# Substitutions in a minibinder against a CENP-V/GFA domain protein

The target was a bacterial CENP-V/GFA domain-containing protein, possibly a single domain of it. Its site consisted mostly of loops, mixing acidic, basic and nonpolar residues.

Target sequence: MNIADSKFHGSCLCGAIHYEVDEIQHEMSHCHCSMCRKFHGAAYATFGEARAEQFRWLSGEELLKSYIAKNGTVRQFCSQCGSSLTFHAPGGTDGFVVFTLGTLDSEIDQRPDAHIYIGSKAGWSDIHDDLPQFWESRDSQRVK

Starting 74-residue helical binder: QLSEAERRELRRLERLLNYFYRRLDRLIFRLNRAIARFKENGSEEDKKEIAFLLRRIAEVRANIQEVEEEIAAI

Folding the sequences together gives this model.
């Protein structure tokens, strides 16, 4: 099967929610911010991005629940199993859907291209790749 | 002949250069969308976004030049 002709598919842990992506953007971030660490219970969250018109829910959209942080960021997750699915930042994600790469079921050739919010990186986690690192967003100062 | 350390640094710099070119394309895309919104509504928010994106584009172009100079120095 030619991967270039296939759409990409993802799902939550329990399988109740499915989504489809036509094309994944080059922007694929390891986010080390404290909110991502707490929300995911992990050293960082890894996100893919898609143009909004190229992302769609296939099933289970009614099961999505949102957490809205004080700074206005919105994280959508499956109300049944807790899988985090999407992230939204007011203004910062205009025209795009940011989705959790860990919920993608399809194989991809794309790879993460940056670490962001390394100012909040977990002290017990080390970065071993040579990807560019940003203090905050991609629009912030590059550390490396 | 480049050492292993120099080859590793060159690959890192080449990856960084590709990152900045892709970033530039994304910023131009965002700029065109902001300009289109400003033409429709004339909002102060879109005007500020356009100014921000123009500054970011200039910064990324400078980063590209810096990385190209570092590559040339190897």
């Amino acid at each position: 099967m030619n991967i270039a002709d296939s759409k990409f598919h993802g799902s939550c842990l329990c399988g109740a929610i499915h989504y489809e992506v036509d094309e994944i953007q080059h922007e694929m971030s390891h986010c080390h911010c404290s909110m991502c660490r707490k929300f995911h219970g992990a050293a960082y969250a890894t996100f893919g991005e898609a143009r909004a018109e190229q992302f769609r829910w296939l099933s289970g959209e009614e099961l999505l629940k949102s957490y809205i942080a004080k700074n206005g960021t919105v994280r959508q997750f499956c109300s049944q199993c807790g899988s985090s699915l999407t992230f939204h930042a007011p203004g910062g994600t205009d025209g795009f859907v940011v989705f959790t790469l860990g919920t993608l079921d399809s194989e991809i050739d794309q790879r993460p291209d940056a670490h962001i919010y390394i100012g909040s990186k977990a002290g017990w986690s080390d970065i071993h790749d040579d990807l560019p690192q940003f203090w905050e967003s991609r629009d912030s100062q590059r550390v490396k | 002949q480049l050492s292993e350390a120099e080859r590793r640094e060159l690959r890192r710099l080449e990856r960084l250069l590709n990152y900045f070119y892709r970033r530039l394309d994304r910023l131009i895309f965002r700029l065109n969308r902001a300009i289109a919104r400003f033409k429709e509504n004339g909002s102060e928010e879109d005007k500020k976004e356009i100014a921000f994106l123009l500054r970011r584009i200039a910064e990324v172009r400078a980063n590209i030049q810096e990385v190209e100079e570092e590559i040339a120095a190897i």

All structures and outcomes described here were predicted by a model, and none was measured.

## Candidate 1

The substitutions were R to A at position 12, R to M at 30, R to E at 33 and F to S at 52. R12 had touched target D130 near like-charged R142, R30 and F52 had contacted target D139, and R33 had paired with target D94.

The predicted effect was positive, and this became the running best. The pose shifted, bringing M30 against target F96 and binder F20 against target F134 and R142. Added packing and reduced repulsion may have helped, but no substitution was isolated.

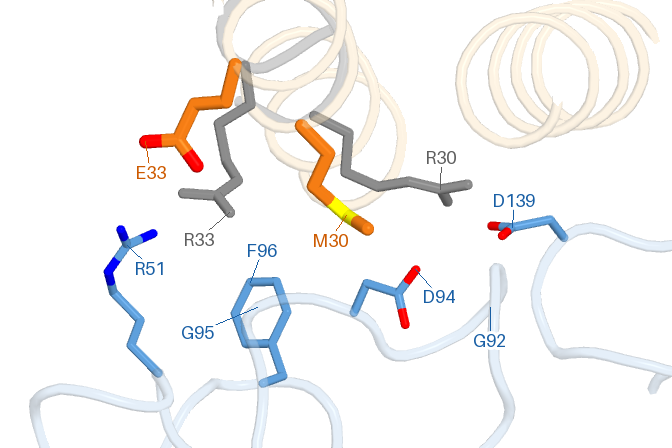
R to M at 30 and R to E at 33 near target R51, D94, F96 and D139, with old side chains gray, new ones orange and target residues blue. Dashes in these pictures mark polar contacts in a single prediction; only those that persist from model to model count as bonds in the text.

## Candidate 2

L to E at position 16 replaced a leucine resting against target P132 and R142. The candidate was predicted to bind more weakly. E16 still touched P132 and formed a salt bridge with R142, which perhaps did not repay the cost of partly burying a charge.

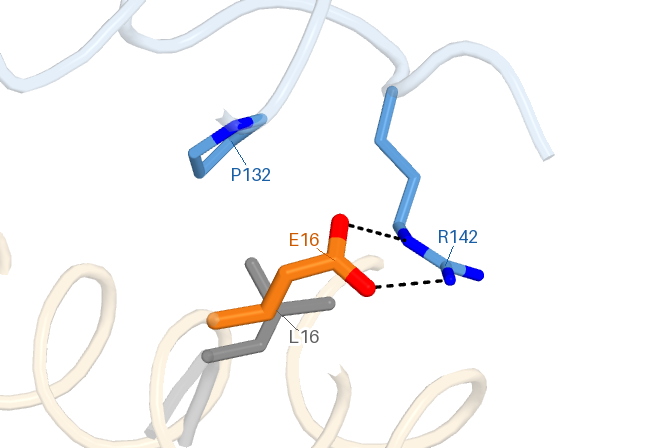
L to E at 16 beside target P132 and R142.

## Candidate 3

Y to Q at position 19 accompanied R to Y at 23, E to H at 49 and S to Q at 52. Y19 had contacted target D113, A114, F134 and R138, and R23 had bridged target E27 and D139. Binder E49 and S52 had lain near target D94 and G91, respectively.

The calculation strongly disfavored the combination. No reliable pose emerged, possibly because central contacts were removed.

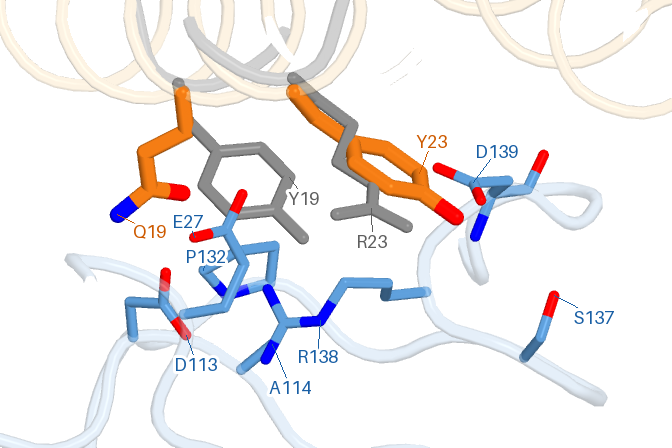
R to Y at 23 and Y to Q at 19, overlaid on the earlier pose near target E27, D113, R138 and D139.

## Candidate 4

M to S at position 30 shortened a side chain lying against target F96. Predicted binding was essentially unchanged, and methionine stayed. S30 only grazed F96, suggesting that this packing contributed little.

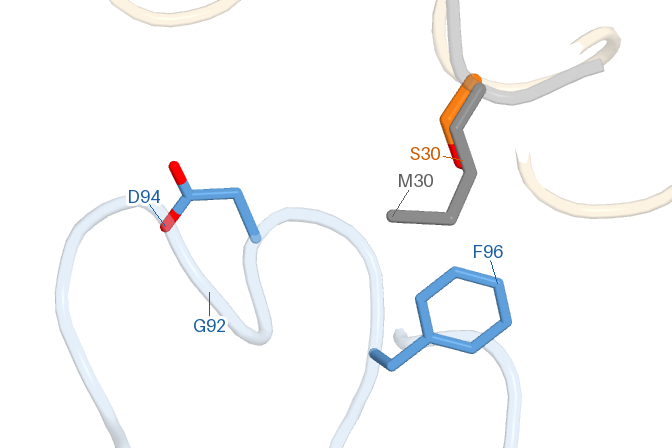
M to S at 30 near target F96.

## Candidate 5

S to N at position 52 altered a residue that had brushed target G91. The predicted effect was neutral, and serine stayed. N52 made equally faint contact, consistent with a peripheral position.

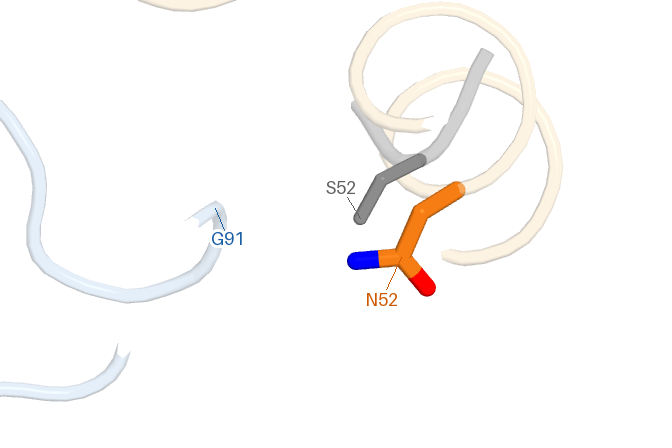
S to N at 52 beside target G91.

## Candidate 6

Y to M at position 19 removed a ring that had touched target D113, A114 and F134 and hydrogen-bonded to R138. This was a better predicted binder and became the running best. M19 nestled against target P132 and F134, while binder N63 gained a hydrogen bond to the target D139 backbone. Flexible methionine probably fitted this nonpolar patch better.

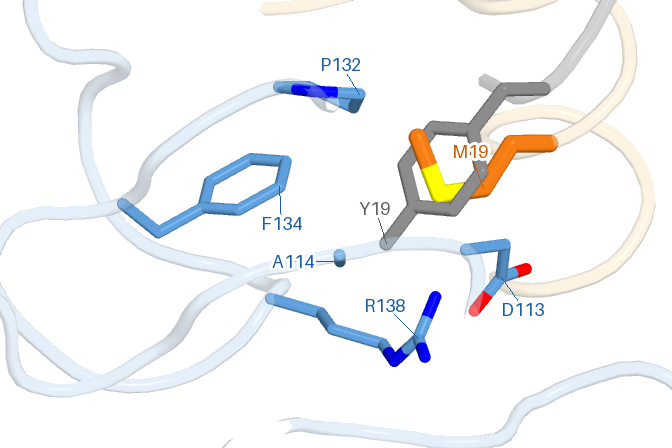
Y to M at 19 among target D113, P132, F134 and R138.

## Candidate 7

A to R at position 12 joined M to Y at 19, S to F at 52 and A to K at 62. Only M19 had held steady contacts, with target P132 and F134.

The predicted effect was strongly negative. Y19 recovered its hydrogen bond but missed P132, and R12 approached target R142. Repulsion between those arginines may have compounded the loss of methionine.

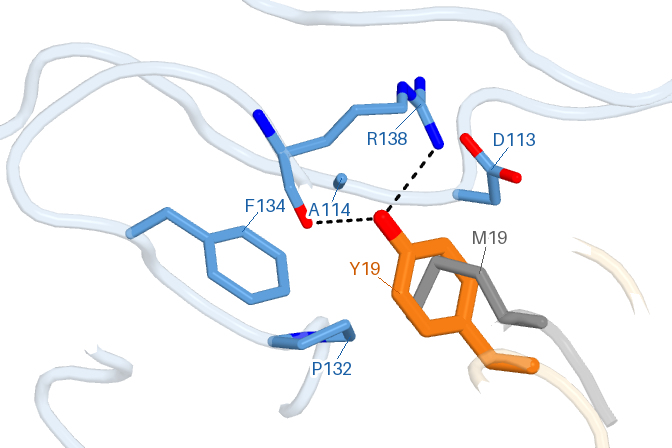
M to Y at 19 among target D113, P132, F134 and R138.

## Candidate 8

The substitutions were L to M at position 16, R to L at 56, N to Q at 63 and E to Q at 66. On the target, L16 had touched P132 and R142, R56 had engaged G91 and D139, N63 had hydrogen-bonded to the D139 and S140 backbone, and E66 had paired with R142 and K144.

The candidate was a far poorer predicted binder. It could not be placed confidently, perhaps because the second helix lost salt bridges.

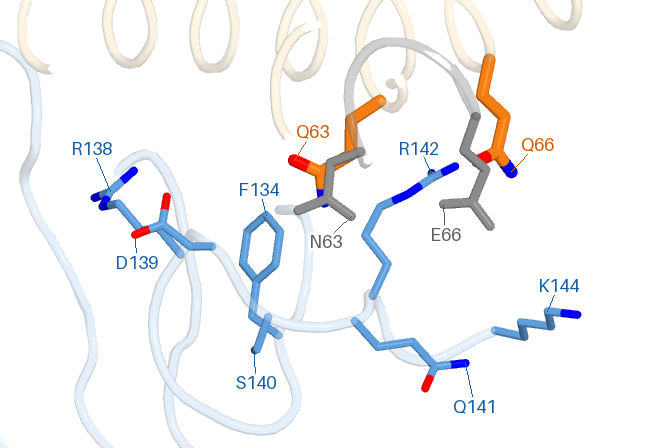
N to Q at 63 and E to Q at 66 near target D139, S140, R142 and K144.

## Candidate 9

R to K at position 8 changed a residue without lasting target contacts. The calculation was indifferent, and arginine stayed. K8 also sat outside the interface with the same charge, which probably explained the tolerance.

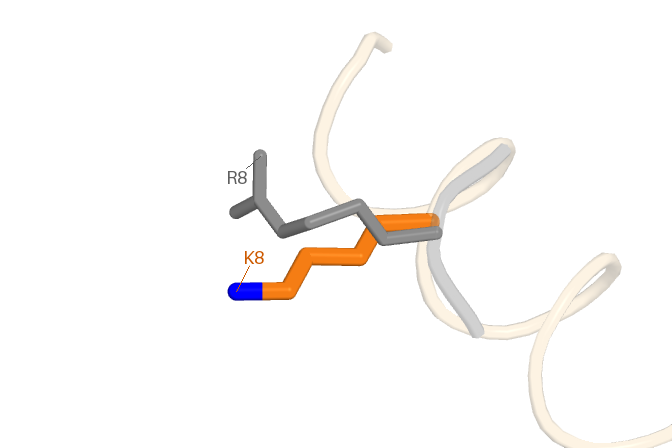
R to K at 8, with no target residue close enough to draw.

## Candidate 10

L to Q at position 16 came with R to Q at 56, E to P at 66 and E to Q at 70. L16 had touched target P132 and R142, R56 had paired with target D139, and both glutamates with target R142 and K144.

Much weaker binding was predicted, with no dependable pose. Lost charge pairs and a helix-disrupting proline were plausible contributors.

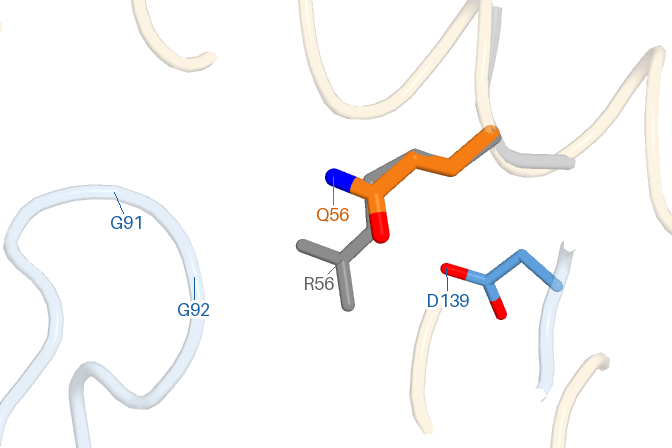
R to Q at 56, overlaid on the earlier pose near target G91, G92 and D139.

## Candidate 11

N to D at position 63 replaced an amide hydrogen-bonded to the target backbone at D139 and S140. The calculation strongly disfavored it. D63 held no stable contact, and binder E66 lost its salt bridge to target R142. Aspartate lacks the amide's hydrogen-bond donor and was probably also repelled by D139.

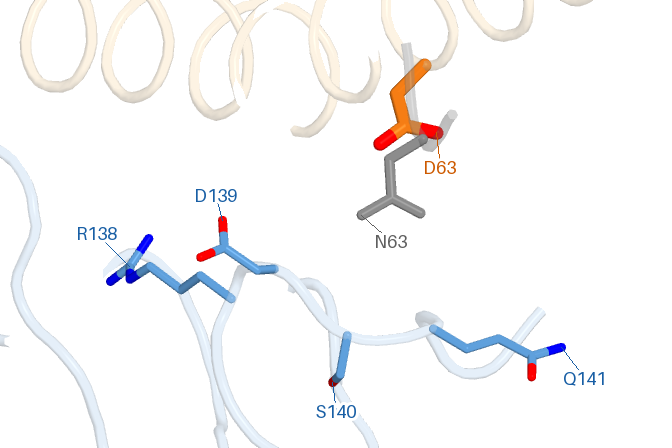
N to D at 63 near target D139 and S140.

## Candidate 12

E to P at position 4 was paired with E to M at 59. E4 had lacked steady contacts, whereas E59 had pressed against like-charged target D139.

The candidate was predicted to bind more tightly and became the running best. M59 lay against target D139 and S140, P4 remained outside the interface, and binder R15 regained a salt bridge with target D130. Relief of repulsion was a likely reason, although neither substitution was tested alone.

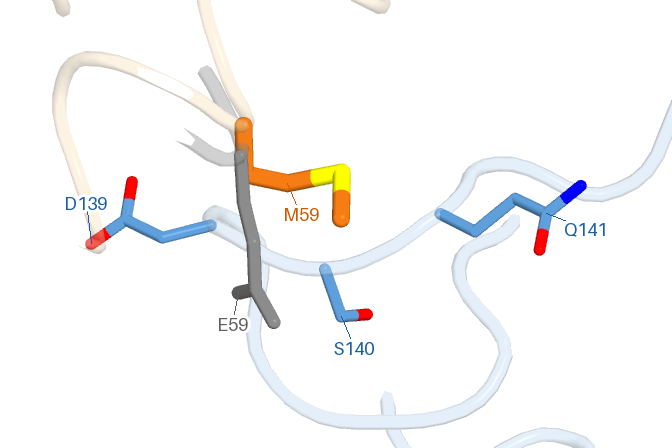
E to M at 59 beside target D139, S140 and Q141.

## Candidate 13

L to E at position 16 was repeated on the new running best, where leucine still touched target P132 and R142. The predicted effect was strongly negative. The binder adopted another pose, with E16 hydrogen-bonded to target S34 and S120, suggesting that the original patch accommodated the charge poorly.

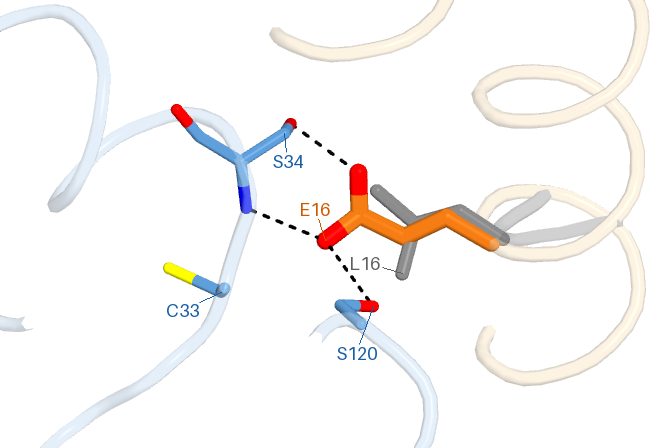
L to E at 16 near target S34 and S120, with the old binder overlaid on the new pose.

## Candidate 14

F to D at position 20 accompanied R to W at 26, R to T at 56 and V to H at 60. F20 had touched target F134 and R142, R26 had engaged target E27, E49 and F96, and R56 and V60 had met target D139.

This was a much poorer predicted binder. Its placement was uncertain, plausibly because packing and salt bridges were removed together.

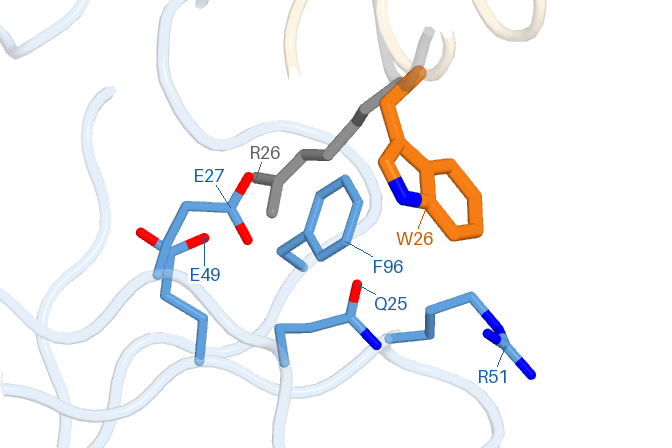
R to W at 26, overlaid on the earlier pose near target E27, E49 and F96.

## Candidate 15

L to E at position 16 was combined with Y to E at 21. L16 had rested on target P132 and R142, while Y21 had no steady partner. The pair was heavily disfavored by the calculation. E16 again reached target S34 and S120 in a different pose, so the position 16 change probably sufficed for the loss.

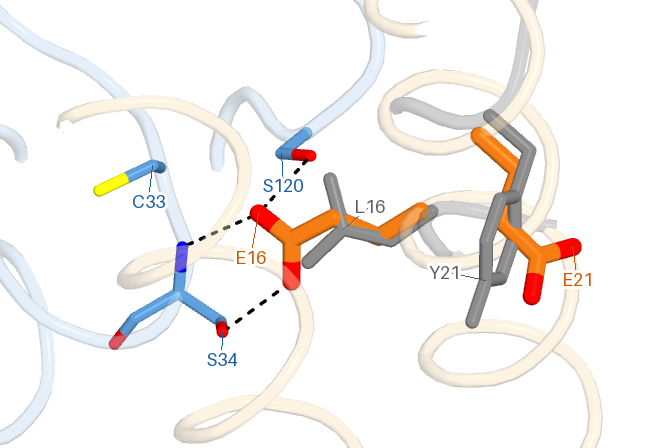
L to E at 16 and Y to E at 21, with target S34 and S120 and the old binder overlaid on the new pose.

## Candidate 16

L to K at position 16 came with V to L at 67. L16 had contacted target P132 and R142, and V67 had grazed the latter. Predicted binding was far weaker. L67 packed against R142, but K16 placed a positive charge beside that arginine, a likely source of repulsion.

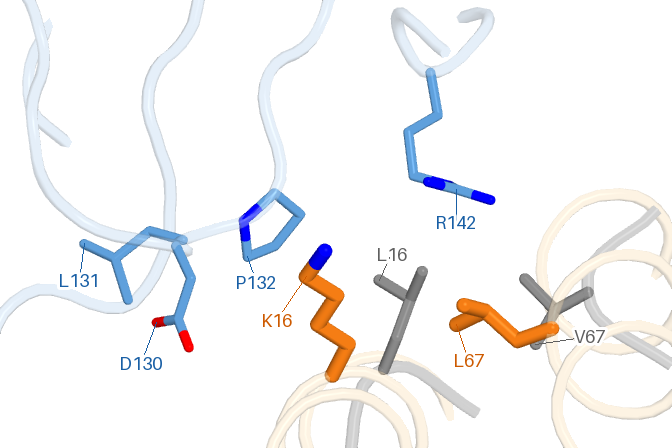
L to K at 16 and V to L at 67 near target P132 and R142.

## Candidate 17

L to E at position 16 joined M to F at 30, K to A at 39 and E to D at 66. L16 had touched target P132 and R142, M30 target F96, and E66 target R142 and K144; K39 had no regular partner.

The predicted effect was large and negative. E16 paired with R142 and F30 met F96, but the shorter D66 lost its salt bridges, possibly adding to the cost of replacing leucine.

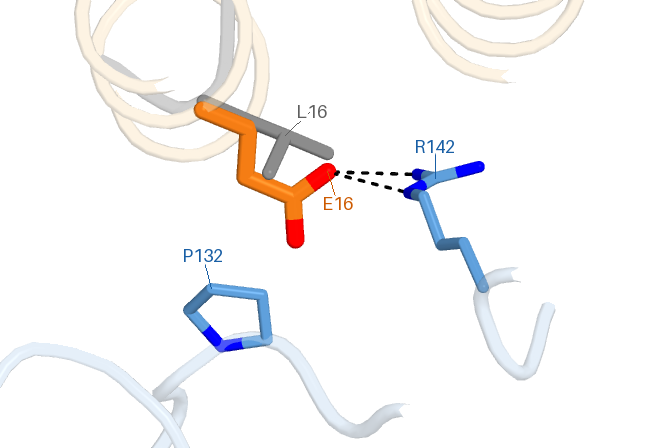
L to E at 16 beside target P132 and R142.

## Candidate 18

N to D at position 63 was repeated, now replacing a hydrogen bond to the target S140 backbone. The candidate was predicted to bind far more weakly. D63 disengaged, and binder R56 and M59 lost packing against target D139, again suggesting that this loop disfavored an acid there.

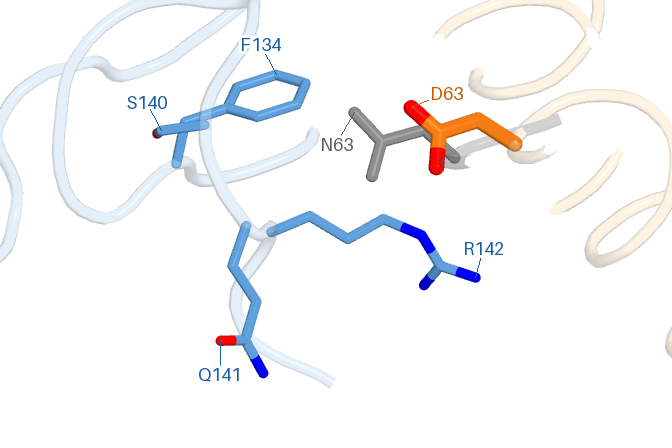
N to D at 63 near target S140, Q141 and R142.

## The resulting design

Candidate 12 was the overall best and a far better predicted binder than the start, with a confidently modelled interface. It carried the substitutions of candidates 1, 6 and 12.

Final sequence: QLSPAERRELRALERLLNMFYRRLDRLIFMLNEAIARFKENGSEEDKKEIASLLRRIAMVRANIQEVEEEIAAI

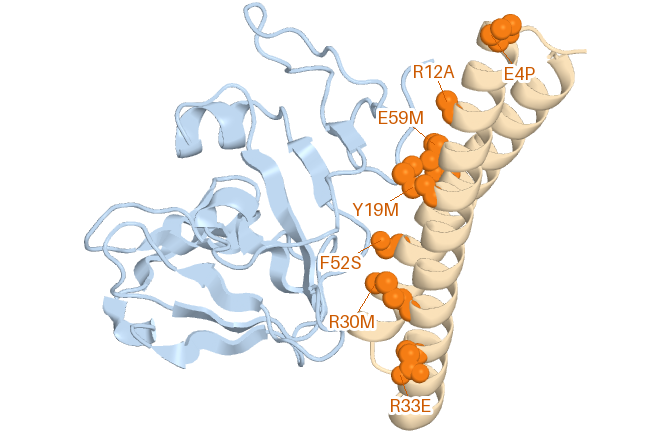
The final complex, with the target pale blue, the binder pale orange and side chains differing from the start as orange spheres.

The predictions favored nonpolar binder residues L16, M19 and F20 over target P132, F134 and R142, and neutral M59 and N63 beside target D139 and S140. Complementary charges surrounded them: binder R15, R23, R26 and R56 met target acids, while E66 and E70 faced the target's basic tail. Single substitutions supported leucine at 16, methionine at 19 and asparagine at 63; the other roles were inferred from contacts or combined changes. Binder positions 8, 30 and 52 tolerated the single changes tried. The predictions argued against a charge at 16, an acid at 63 and probably at 59, and removing several salt bridges together.